Researcher: The target is pyruvate formate-lyase-activating enzyme from Bacillota.

Target sequence: MAEIQGYIHSYESFGAVDGPGVRFVVFVSGCPLRCLYCHNPDTWIKTDGTLTSAEAVVSTICEYKNFIKNGGVTISGGEPLMQPAFCREILLRCKQEGLHTAIDTSGAVPLSTCRDTIDAADLILLDIKDIDAEDCKTLTGQTNENALALLSYCEETKKPVWIRHVLLPGYTLSDEKLHKMGETLASFSCIERVEINPFHKMGEYKWETIDRPYTLKEVSPPSAEDVSHAKEVLRSYGLPL

Starting minibinder sequence: MKREFTDAEYERFARRILEKGYSARYIAMLIKSGLANKDNRAQQALVRMVFRLLTPEQQREVLAEAGLTYEDLR

Computed backbone of the complex, before any changes:
């Protein structure tokens, strides 16, 4: 049977940090963003991945079904929504197998291209790169317009969302940014959890392999106190941390 | 109800996990998560097999990371 194919970077068969429970994580290839802190710049070019059918992906997932039934499947990678039909097909087939489904996305594609794919997932893990549109463009190469449109759509359709946010000194750590994030997100009832991820440099070596400078080389990770403070500010807006 | 995996099948899946080269912290997270889910016998058996296949040094490191004892993994 001819079927929907897409580009796969890798799998994480037992993902512990990509949604609720232990999940099978599918990392697709291709990303429209060029985040300064990207941990996986080897996912930027879609065709560097391996062309794989949705059927083959789901068959692989099903080998692990008994182990992940309390968690589910997360499609992540570069940006899953760059391959919306491929992502949707995987999600629908996993749902037919009784598995919970999630998309780990930056939201950095036009909503009109991915609405049906968003609808197919049980949960959206939405990475808000920077709450300020212009700073987001500096940090990632695009404004946050599409990400916020995706979040608004999730609110309209009552789609559960977990917000994920990288806390990065010099970019997202200031009190001004934290308060703006709190004010902006507080009105969204679809947000069920907010996760603050401190910046780290564990992916720096991958930038060298693609011959690109790592401009954050001299930036220190936020302290535990910085993380605690950020959480305290966001909690003051009623956000679920 | 799906058939139960054999010991050989559990060992095969456990080796796949260990071949990924995960840190002791990550393995500890997997083991804690699997042990916490009392209703998932397959996951319980799998994480115990992962632990069993570690070297004694790796076992000590993983237990320390997880805050667990050898008795917890019996």
């Amino acid at each position: 049977m001819a079927e929907i194919q897409g580009y796969i970077h890798s799998y994480e068969s037992f993902g512990a940090v990509d949604g609720p429970g232990v999940r099978f994580v599918v990392f697709v290839s291709g990303c429209p963003l060029r985040c300064l802190y990207c941990h996986n710049p080897d996912t930027w070019i879609k065709t560097d991945g391996t062309l794989t059918s949705a059927e083959a992906v789901v068959s692989t997932i099903c080998e692990y079904k008994n182990f992940i039934k309390n968690g589910g499947v997360t499609i992540s990678g570069g940006e899953p929504l760059m391959q919306p039909a491929f992502c949707r097909e995987i999600l629908l087939r996993c749902k037919q197998e009784g598995l919970h489904t999630a998309i780990d996305t930056s939201g950095a594609v036009p909503l009109s291209t991915c609405r049906d794919t968003i609808d197919a997932a049980d949960l959206i893990l939405l990475d808000i790169k920077d709450i300020d549109a212009e700073d987001c463009k500096t940090l990632t190469g695009q404004t946050n317009e599409n990400a916020l449109a995706l979040l608004s759509y999730c609110e309209e359709t009552k789609k559960p969302v977990w917000i994920r946010h990288v806390l990065l000194p010099g970019y997202t750590l200031s009190d001004e940014k934290l308060h703006k994030m709190g004010e902006t997100l507080a009105s969204f009832s679809c947000i069920e959890r907010v996760e603050i991820n401190p910046f780290h440099k564990m992916g720096e070596y991958k930038w060298e392999t693609i011959d690109r400078p790592y401009t954050l080389k001299e930036v220190s990770p936020p302290s535990a106190e910085d993380v605690s403070h950020a959480k305290e500010v966001l909690r003051s807006y009623g956000l679920p941390l | 109800m799906k058939r139960e995996f054999t010991d050989a099948e559990y060992e095969r899946f456990a080796r796949r996990i260990l071949e990924k080269g995960y840190s002791a912290r990550y393995i500890a997270m997997l083991i804690k998560s699997g042990l916490a889910n009392k209703d998932n016998r397959a996951q319980q058996a799998l994480v115990r097999m992962v632990f069993r296949l570690l070297t004694p040094e790796q076992q000590r490191e993983v237990l320390a990371e997880a805050g667990l004892t050898y008795e917890d993994l019996r």

None of these binders has been made or tested, so all structures and effects on binding are predictions.

What happens with phenylalanine in place of the binder's Leu46?

Modeller: Predicted binding is reduced. Leu46, in the third helix, rests against the target's Phe14 and Phe67, whereas the mutant cannot be placed reliably on the target. Another ring may be too bulky there, though that is only an inference. The starting design remains the running best.

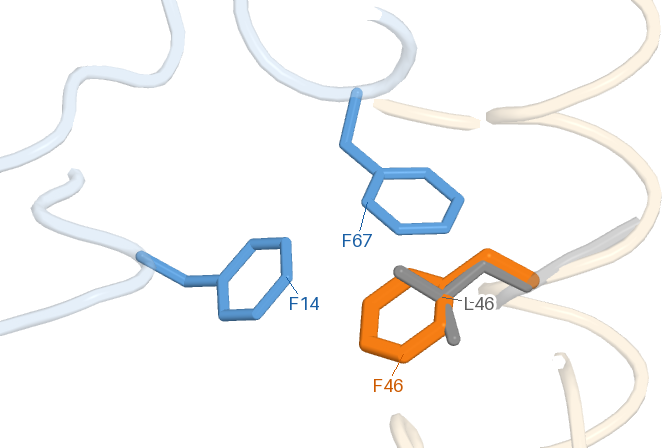
Phenylalanine (orange) in place of Leu46 (gray), overlaid on the earlier design's pose, with target Phe14 and Phe67 in blue. Only one of the repeated predictions is pictured each time, with dashes for its possible hydrogen bonds; the discussion ignores those that don't recur across predictions.

Researcher: And aspartate in place of Lys2?

Modeller: That is a large predicted gain. Lys2, in the binder's opening loop, only grazes target Asn66. Aspartate settles against it and forms a salt bridge with target Lys69. Reversing the charge near that lysine probably turns repulsion into attraction. This mutant becomes the running best.

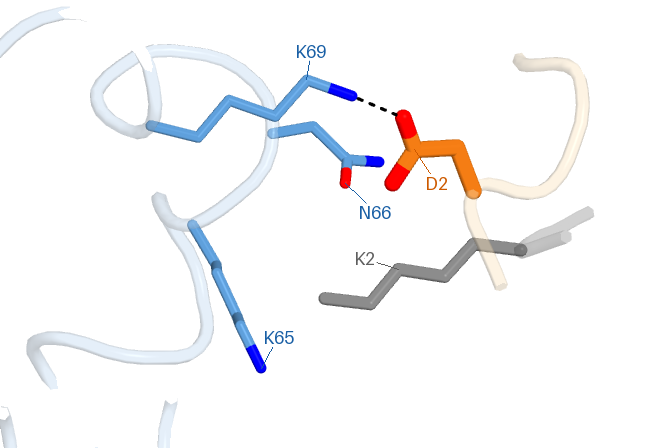
Aspartate in place of Lys2, with target Lys65, Asn66 and Lys69.

Researcher: What about tyrosine in place of Ile17, together with aspartate in place of Asn37?

Modeller: The pair is predicted to strengthen binding, and both changes carry forward. In the first helix, Tyr17 lies against target Phe14 as isoleucine does, now pairing aromatic side chains. Asp37, in a loop, keeps the contact with target Asn70 and hydrogen-bonds to it. Elsewhere, binder Asn40 gains a hydrogen bond to the target backbone, while binder Tyr26 loses its bonds to that backbone. Neither change can be credited separately.

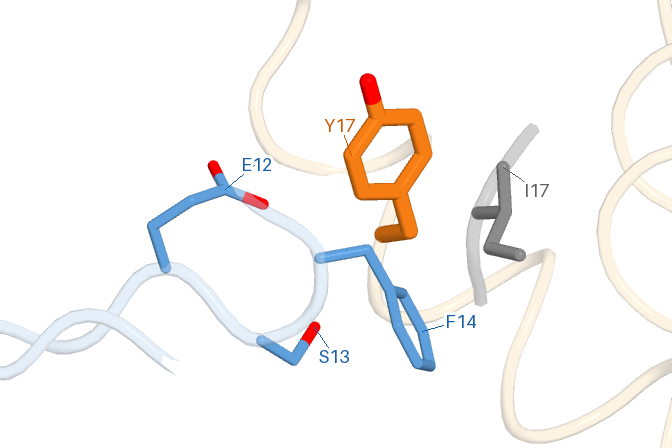
Tyrosine in place of Ile17, with target Glu12, Ser13 and Phe14.

Researcher: How does arginine in place of Tyr17 fare?

Modeller: It ranks far lower, so Tyr17 stays. Tyrosine contacts target Phe14, but with arginine there is no dependable model of the complex. A flexible, charged side chain is plausibly a poor substitute for a ring beside this hydrophobic residue.

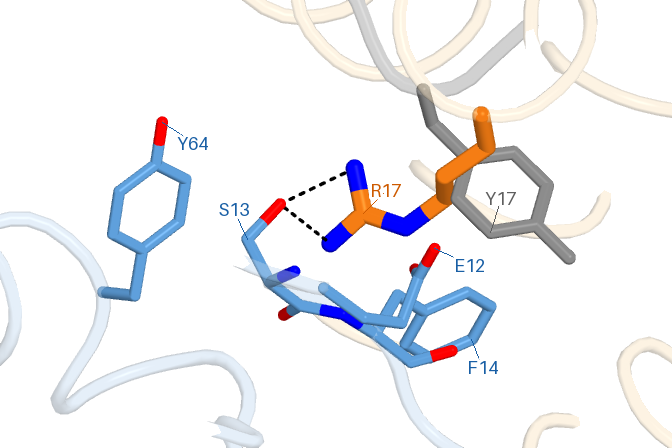
Arginine in place of Tyr17, with target Glu12, Ser13, Phe14 and Tyr64.

Researcher: What does threonine in place of Ser33 do?

Modeller: Predicted binding is improved. Ser33, in the binder's second helix, hardly reaches the target's Ala16, Gly21 and Val22, while threonine nestles against them. It keeps the hydroxyl and adds a methyl group, which likely fills a small gap beside these nonpolar loop residues. Thr33 joins the running best.

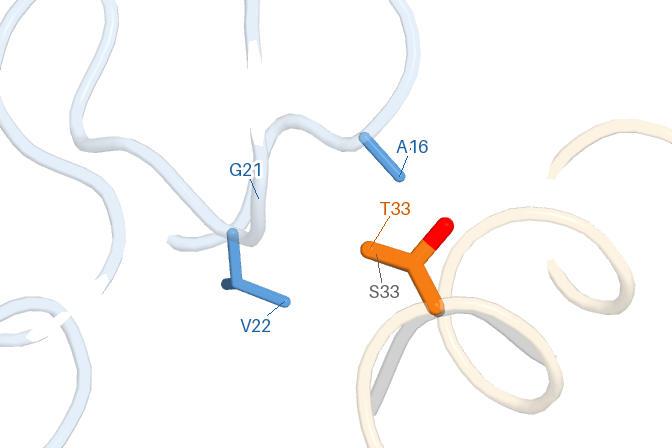
Threonine in place of Ser33, with target Ala16, Gly21 and Val22.

Researcher: Suppose the binder has valine in place of Gly34 and histidine in place of Asp37.

Modeller: That is a predicted loss, and neither is kept. Val34, in the second helix, only skims target Val22, as glycine does. His37 gives up aspartate's hydrogen bond and close contact with target Asn70, and binder Thr33 loses touch with target Ala16. Those losses may outweigh new contacts from binder Gln43, but the two changes cannot be judged apart.

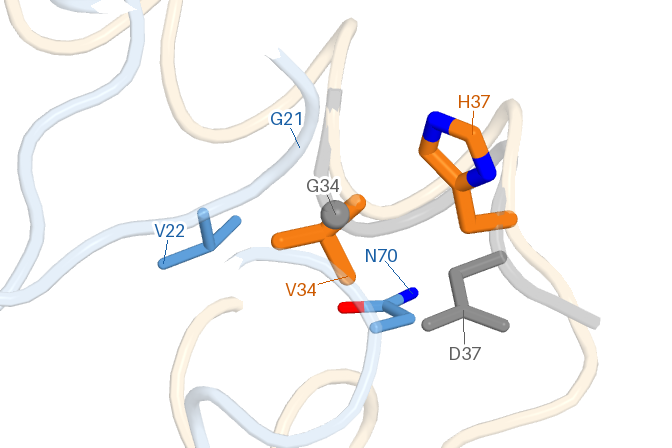
Histidine in place of Asp37 and valine in place of Gly34, with target Gly21, Val22 and Asn70.

Researcher: What about phenylalanine in place of Leu30, leucine in place of Gln43 and isoleucine in place of Leu46?

Modeller: This mutant ranks higher and becomes the running best. The partners are the same as before: Phe30 in the second helix meets target Phe14 and Val22, while in the third helix Leu43 meets target Val22 and Ile46 meets target Phe14 and Phe67. Together they may fit this hydrophobic patch better, although the contacts do not show which change matters. Binder Tyr22 loses its hydrogen bond to target Glu12.

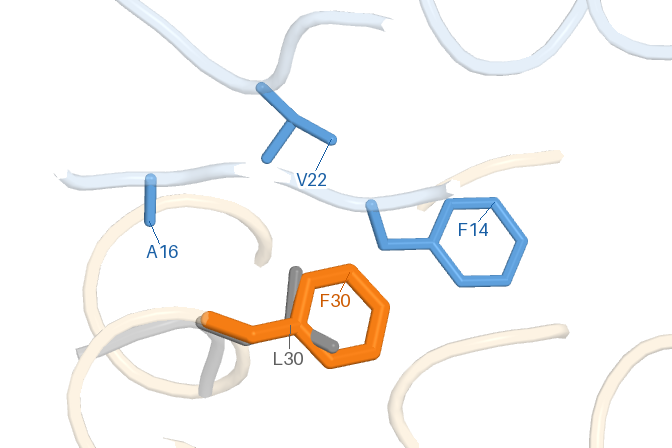
Phenylalanine in place of Leu30, with target Phe14, Ala16 and Val22.

Researcher: And arginine in place of Tyr26?

Modeller: Predicted binding is essentially unchanged. Tyr26, in the second helix, leans on target Glu12 and Val17, and arginine trades that packing for a salt bridge with the glutamate. The exchange appears roughly even, and tyrosine stays.

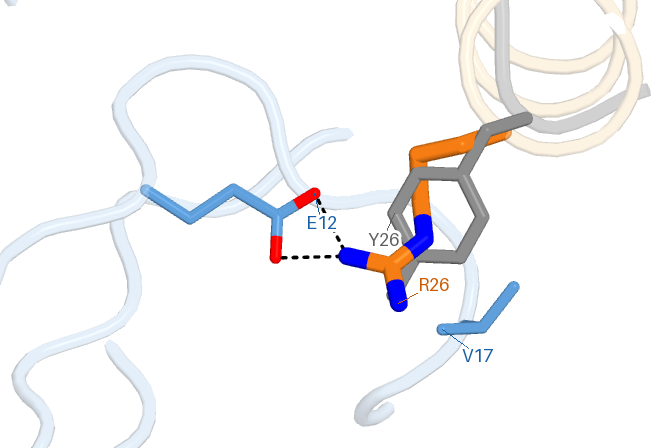
Arginine in place of Tyr26, with target Glu12 and Val17.

Researcher: What comes of tryptophan in place of Phe13, with isoleucine in place of Ala42?

Modeller: They are predicted to weaken binding and are not carried forward. Trp13, in the first helix, keeps the contacts with target Tyr64 and Phe67 and also reaches target Glu63, whose salt bridge with binder Arg16 disappears. Ile42, in the third helix, touches target Asn66 and Phe67 just as alanine does. Extra bulk at either site might disturb the fit along this target helix.

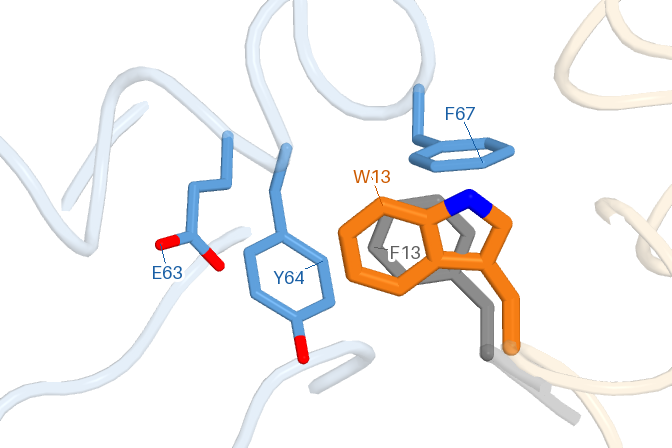
Tryptophan in place of Phe13, with target Glu63, Tyr64 and Phe67.

Researcher: How about leucine in place of Tyr17?

Modeller: The predicted loss is large, so tyrosine remains. Leucine still touches target Phe14, but binder Arg16 loses its salt bridge, and binder Met29 and Thr33 lose their contacts with target Val17 and Ala16, respectively. The tyrosine may help seat the whole binder in a way that hydrophobicity alone does not.

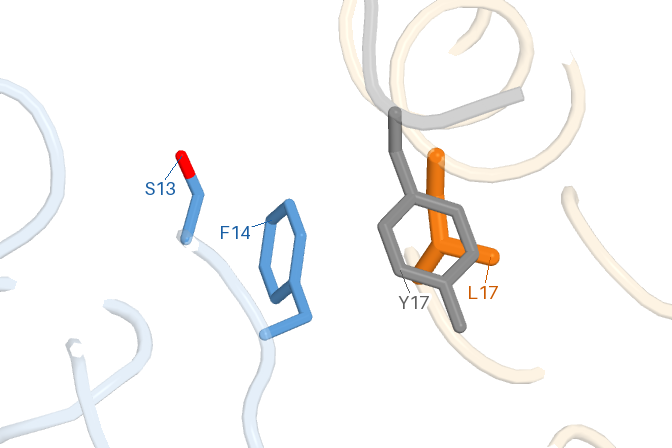
Leucine in place of Tyr17, with target Ser13 and Phe14.

Researcher: Take lysine in place of Arg3, leucine in place of Phe30 and aspartate in place of Ala42.

Modeller: That mutant ranks about level with the running best, which stands. Binder position 3, in the opening loop, bonds to target Asn66 through its backbone with either side chain. Leu30 keeps the contacts with target Phe14 and Val22, and Asp42 adds a hydrogen bond to target Asn66. Each change could be neutral, or their effects could cancel.

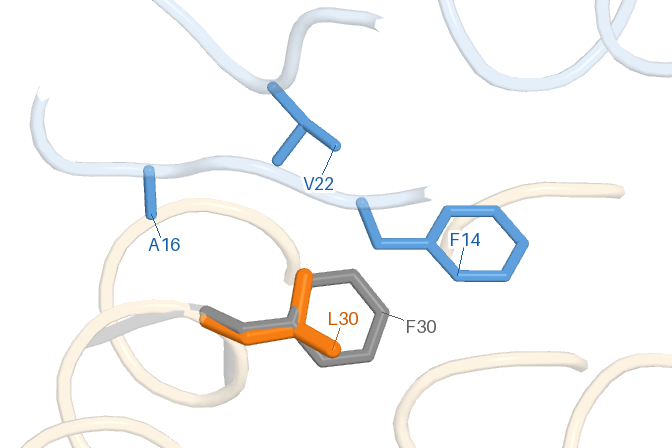
Leucine in place of Phe30, with target Phe14, Ala16 and Val22.

Researcher: What happens with tyrosine in place of Leu43?

Modeller: Predicted binding is sharply reduced, and Leu43 stays. Tyrosine keeps the contact with target Val22 and extends to target Phe14. However, the binder's Phe30, Thr33 and Asp37 lose their packing with target Val22, Gly21 and Asn70, respectively. The large ring seems to crowd out its neighbours.

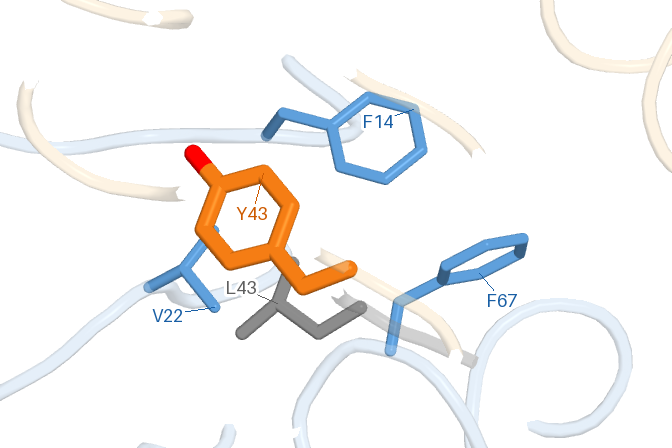
Tyrosine in place of Leu43, with target Phe14, Val22 and Phe67.

Researcher: And leucine in place of Met29?

Modeller: There is no clear predicted gain or loss, so methionine is retained. Met29, in the second helix, rests on target Val17, while the shorter leucine only brushes that residue and target Ala16. This suggests the contact contributes little.

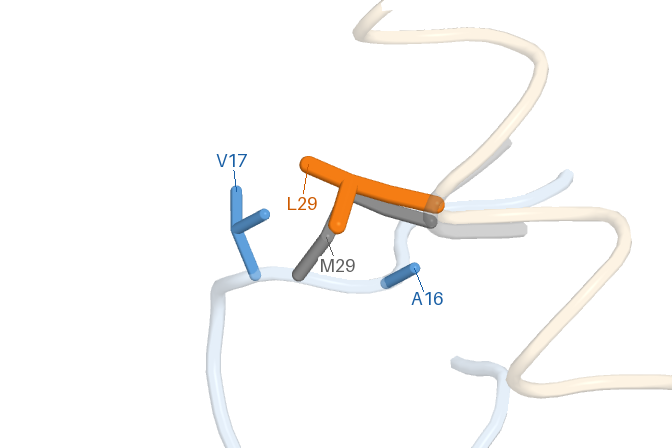
Leucine in place of Met29, with target Ala16 and Val17.

Researcher: What does asparagine in place of Tyr22 do?

Modeller: It leaves predicted binding about the same. This binder loop residue goes from lying against target Glu12 to hydrogen-bonding with it, and binder Tyr17 picks up contact with the glutamate, perhaps compensating for the missing ring. The running best keeps Tyr22.

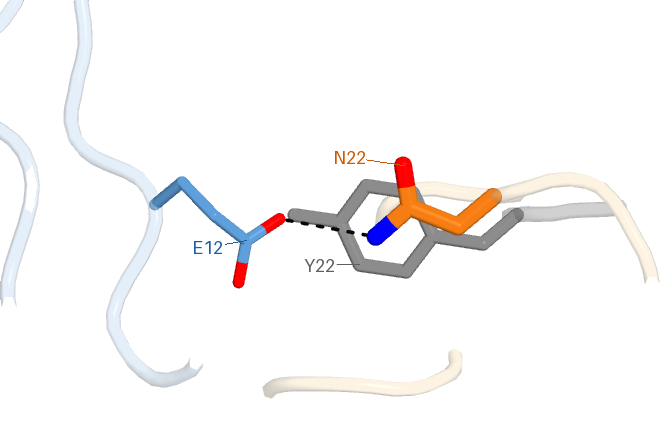
Asparagine in place of Tyr22, with target Glu12.

Researcher: Consider glutamate in place of Met29, valine in place of Phe30 and glutamine in place of Leu43.

Modeller: The combination ranks lower and is set aside. Glu29 retains little of methionine's contact with target Val17. Val30 still meets target Phe14 but exchanges target Val22 for Ala16, while Gln43 stays against target Val22. Thinner nonpolar coverage of this patch is a plausible cause, though no single change can be blamed.

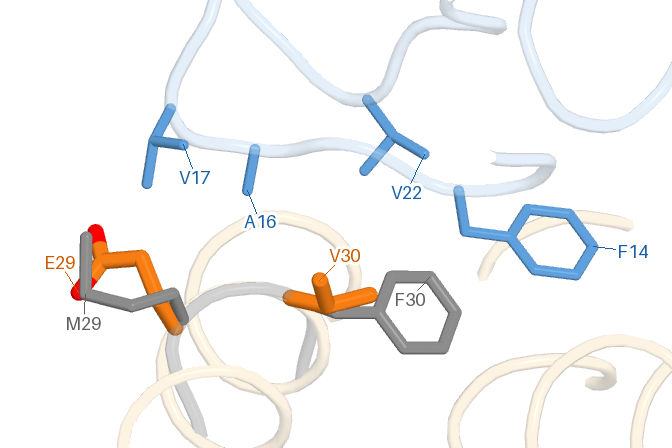
Valine in place of Phe30 and glutamate in place of Met29, with target Phe14, Ala16, Val17 and Val22.

Researcher: What about aspartate in place of Tyr17, glutamine in place of Tyr26 and phenylalanine in place of Ile46?

Modeller: Together they are predicted to weaken binding, so none is kept. Asp17 still touches target Phe14 and adds hydrogen bonds to target Ser13 and Tyr64. Gln26 loses tyrosine's packing with target Glu12 and Val17, Phe46 keeps isoleucine's partners, and binder Lys20 loses its bond to the backbone of target Tyr11. The new contacts apparently fail to offset some mix of these losses, added bulk and a charge beside a hydrophobic ring.

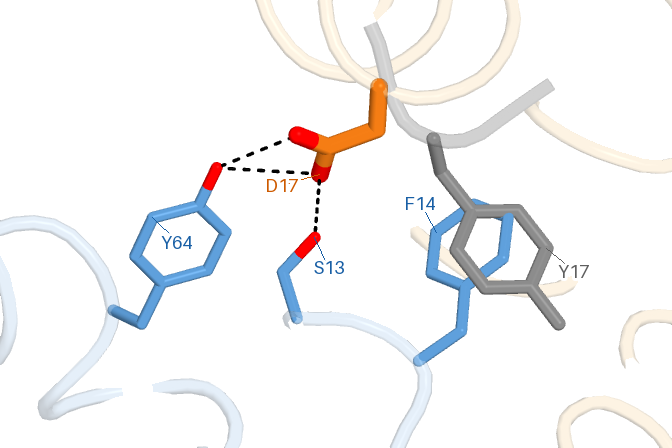
Aspartate in place of Tyr17, with target Ser13, Phe14 and Tyr64.

Researcher: How does tyrosine in place of Phe30 fare?

Modeller: It gives a predicted loss, and Phe30 stays. Both rings sit against target Phe14 and Val22, so the contacts do not explain the difference. One possibility is the cost of burying a hydroxyl in nonpolar surroundings.

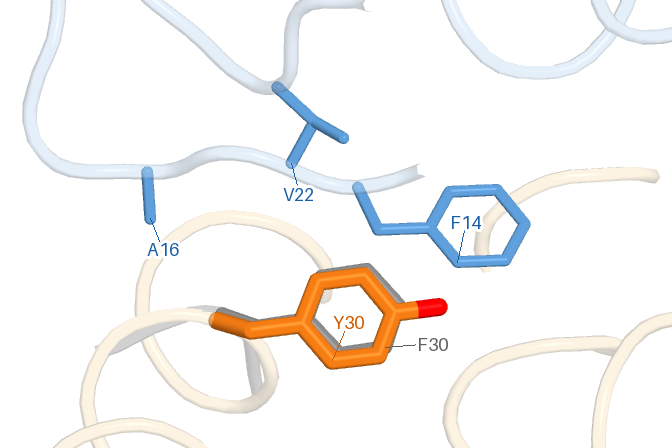
Tyrosine in place of Phe30, with target Phe14, Ala16 and Val22.

Researcher: And isoleucine in place of Phe30, glutamate in place of Asn40 and leucine in place of Ala42?

Modeller: Predicted binding is greatly reduced, and the running best holds. Before the changes, Phe30 covers target Phe14 and Val22, the loop residue Asn40 hydrogen-bonds to the backbone of target Asn66 and Phe67, and Ala42 sits against that same pair. The mutant has no trustworthy bound arrangement, so the loss cannot be traced to any one change.

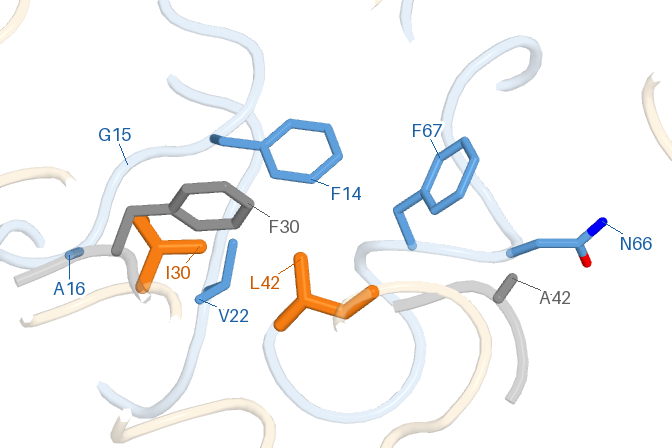
Isoleucine in place of Phe30 and leucine in place of Ala42, with target Phe14, Val22, Asn66 and Phe67.

Researcher: Which design ranks highest overall?

Modeller: The one carrying Asp2, Tyr17, Phe30, Thr33, Asp37, Leu43 and Ile46. It ranks far higher than the start, and its interface is predicted with confidence.

Its sequence: MDREFTDAEYERFARRYLEKGYSARYIAMFIKTGLADKDNRALQAIVRMVFRLLTPEQQREVLAEAGLTYEDLR

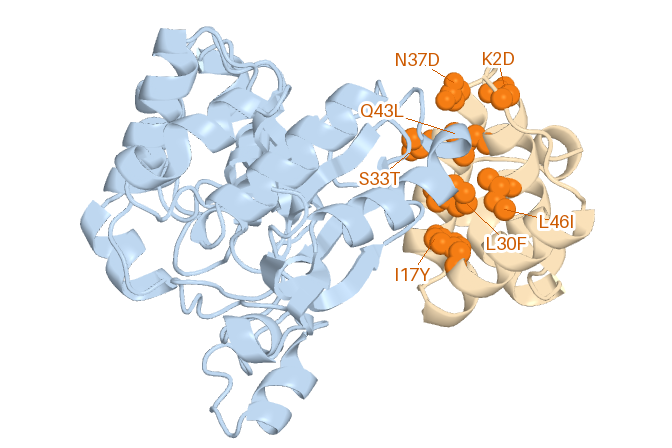
The whole final complex, with the target pale blue, the binder pale orange and the side chains that differ from the start as orange spheres.

Researcher: So what does this target want from a binder?

Modeller: The predictions favor a closely fitted hydrophobic face over the target's Phe14, Val22 and Phe67. On the binder, that means tyrosine at 17, threonine at 33 and a nonpolar residue such as phenylalanine at 30, where leucine may also serve. Medium aliphatic side chains suit 43 and 46, although Leu43 and Ile46 arrive as part of a group. Binder Phe5, Tyr10, Phe13 and Ala42 complete the cover of target Phe67.

Around that face, they favor complementary polar groups, most clearly aspartate at binder position 2 near target Lys69. The modelled interface also pairs binder Arg16 with target Glu63 and Tyr64, binder Asp37 with target Asn70, and binder Lys20 and Asn40 with the target backbone. Binder positions 22, 26 and 29 each tolerate an alternative.

They disfavor arginine or leucine at binder position 17, tyrosine at 30 or 43, and phenylalanine at 46. Bulky replacements at 13 and 42 are suspect too, but appear only alongside other changes. Overall, the predictions favor side chains that fill the available space while leaving their neighbours' contacts intact.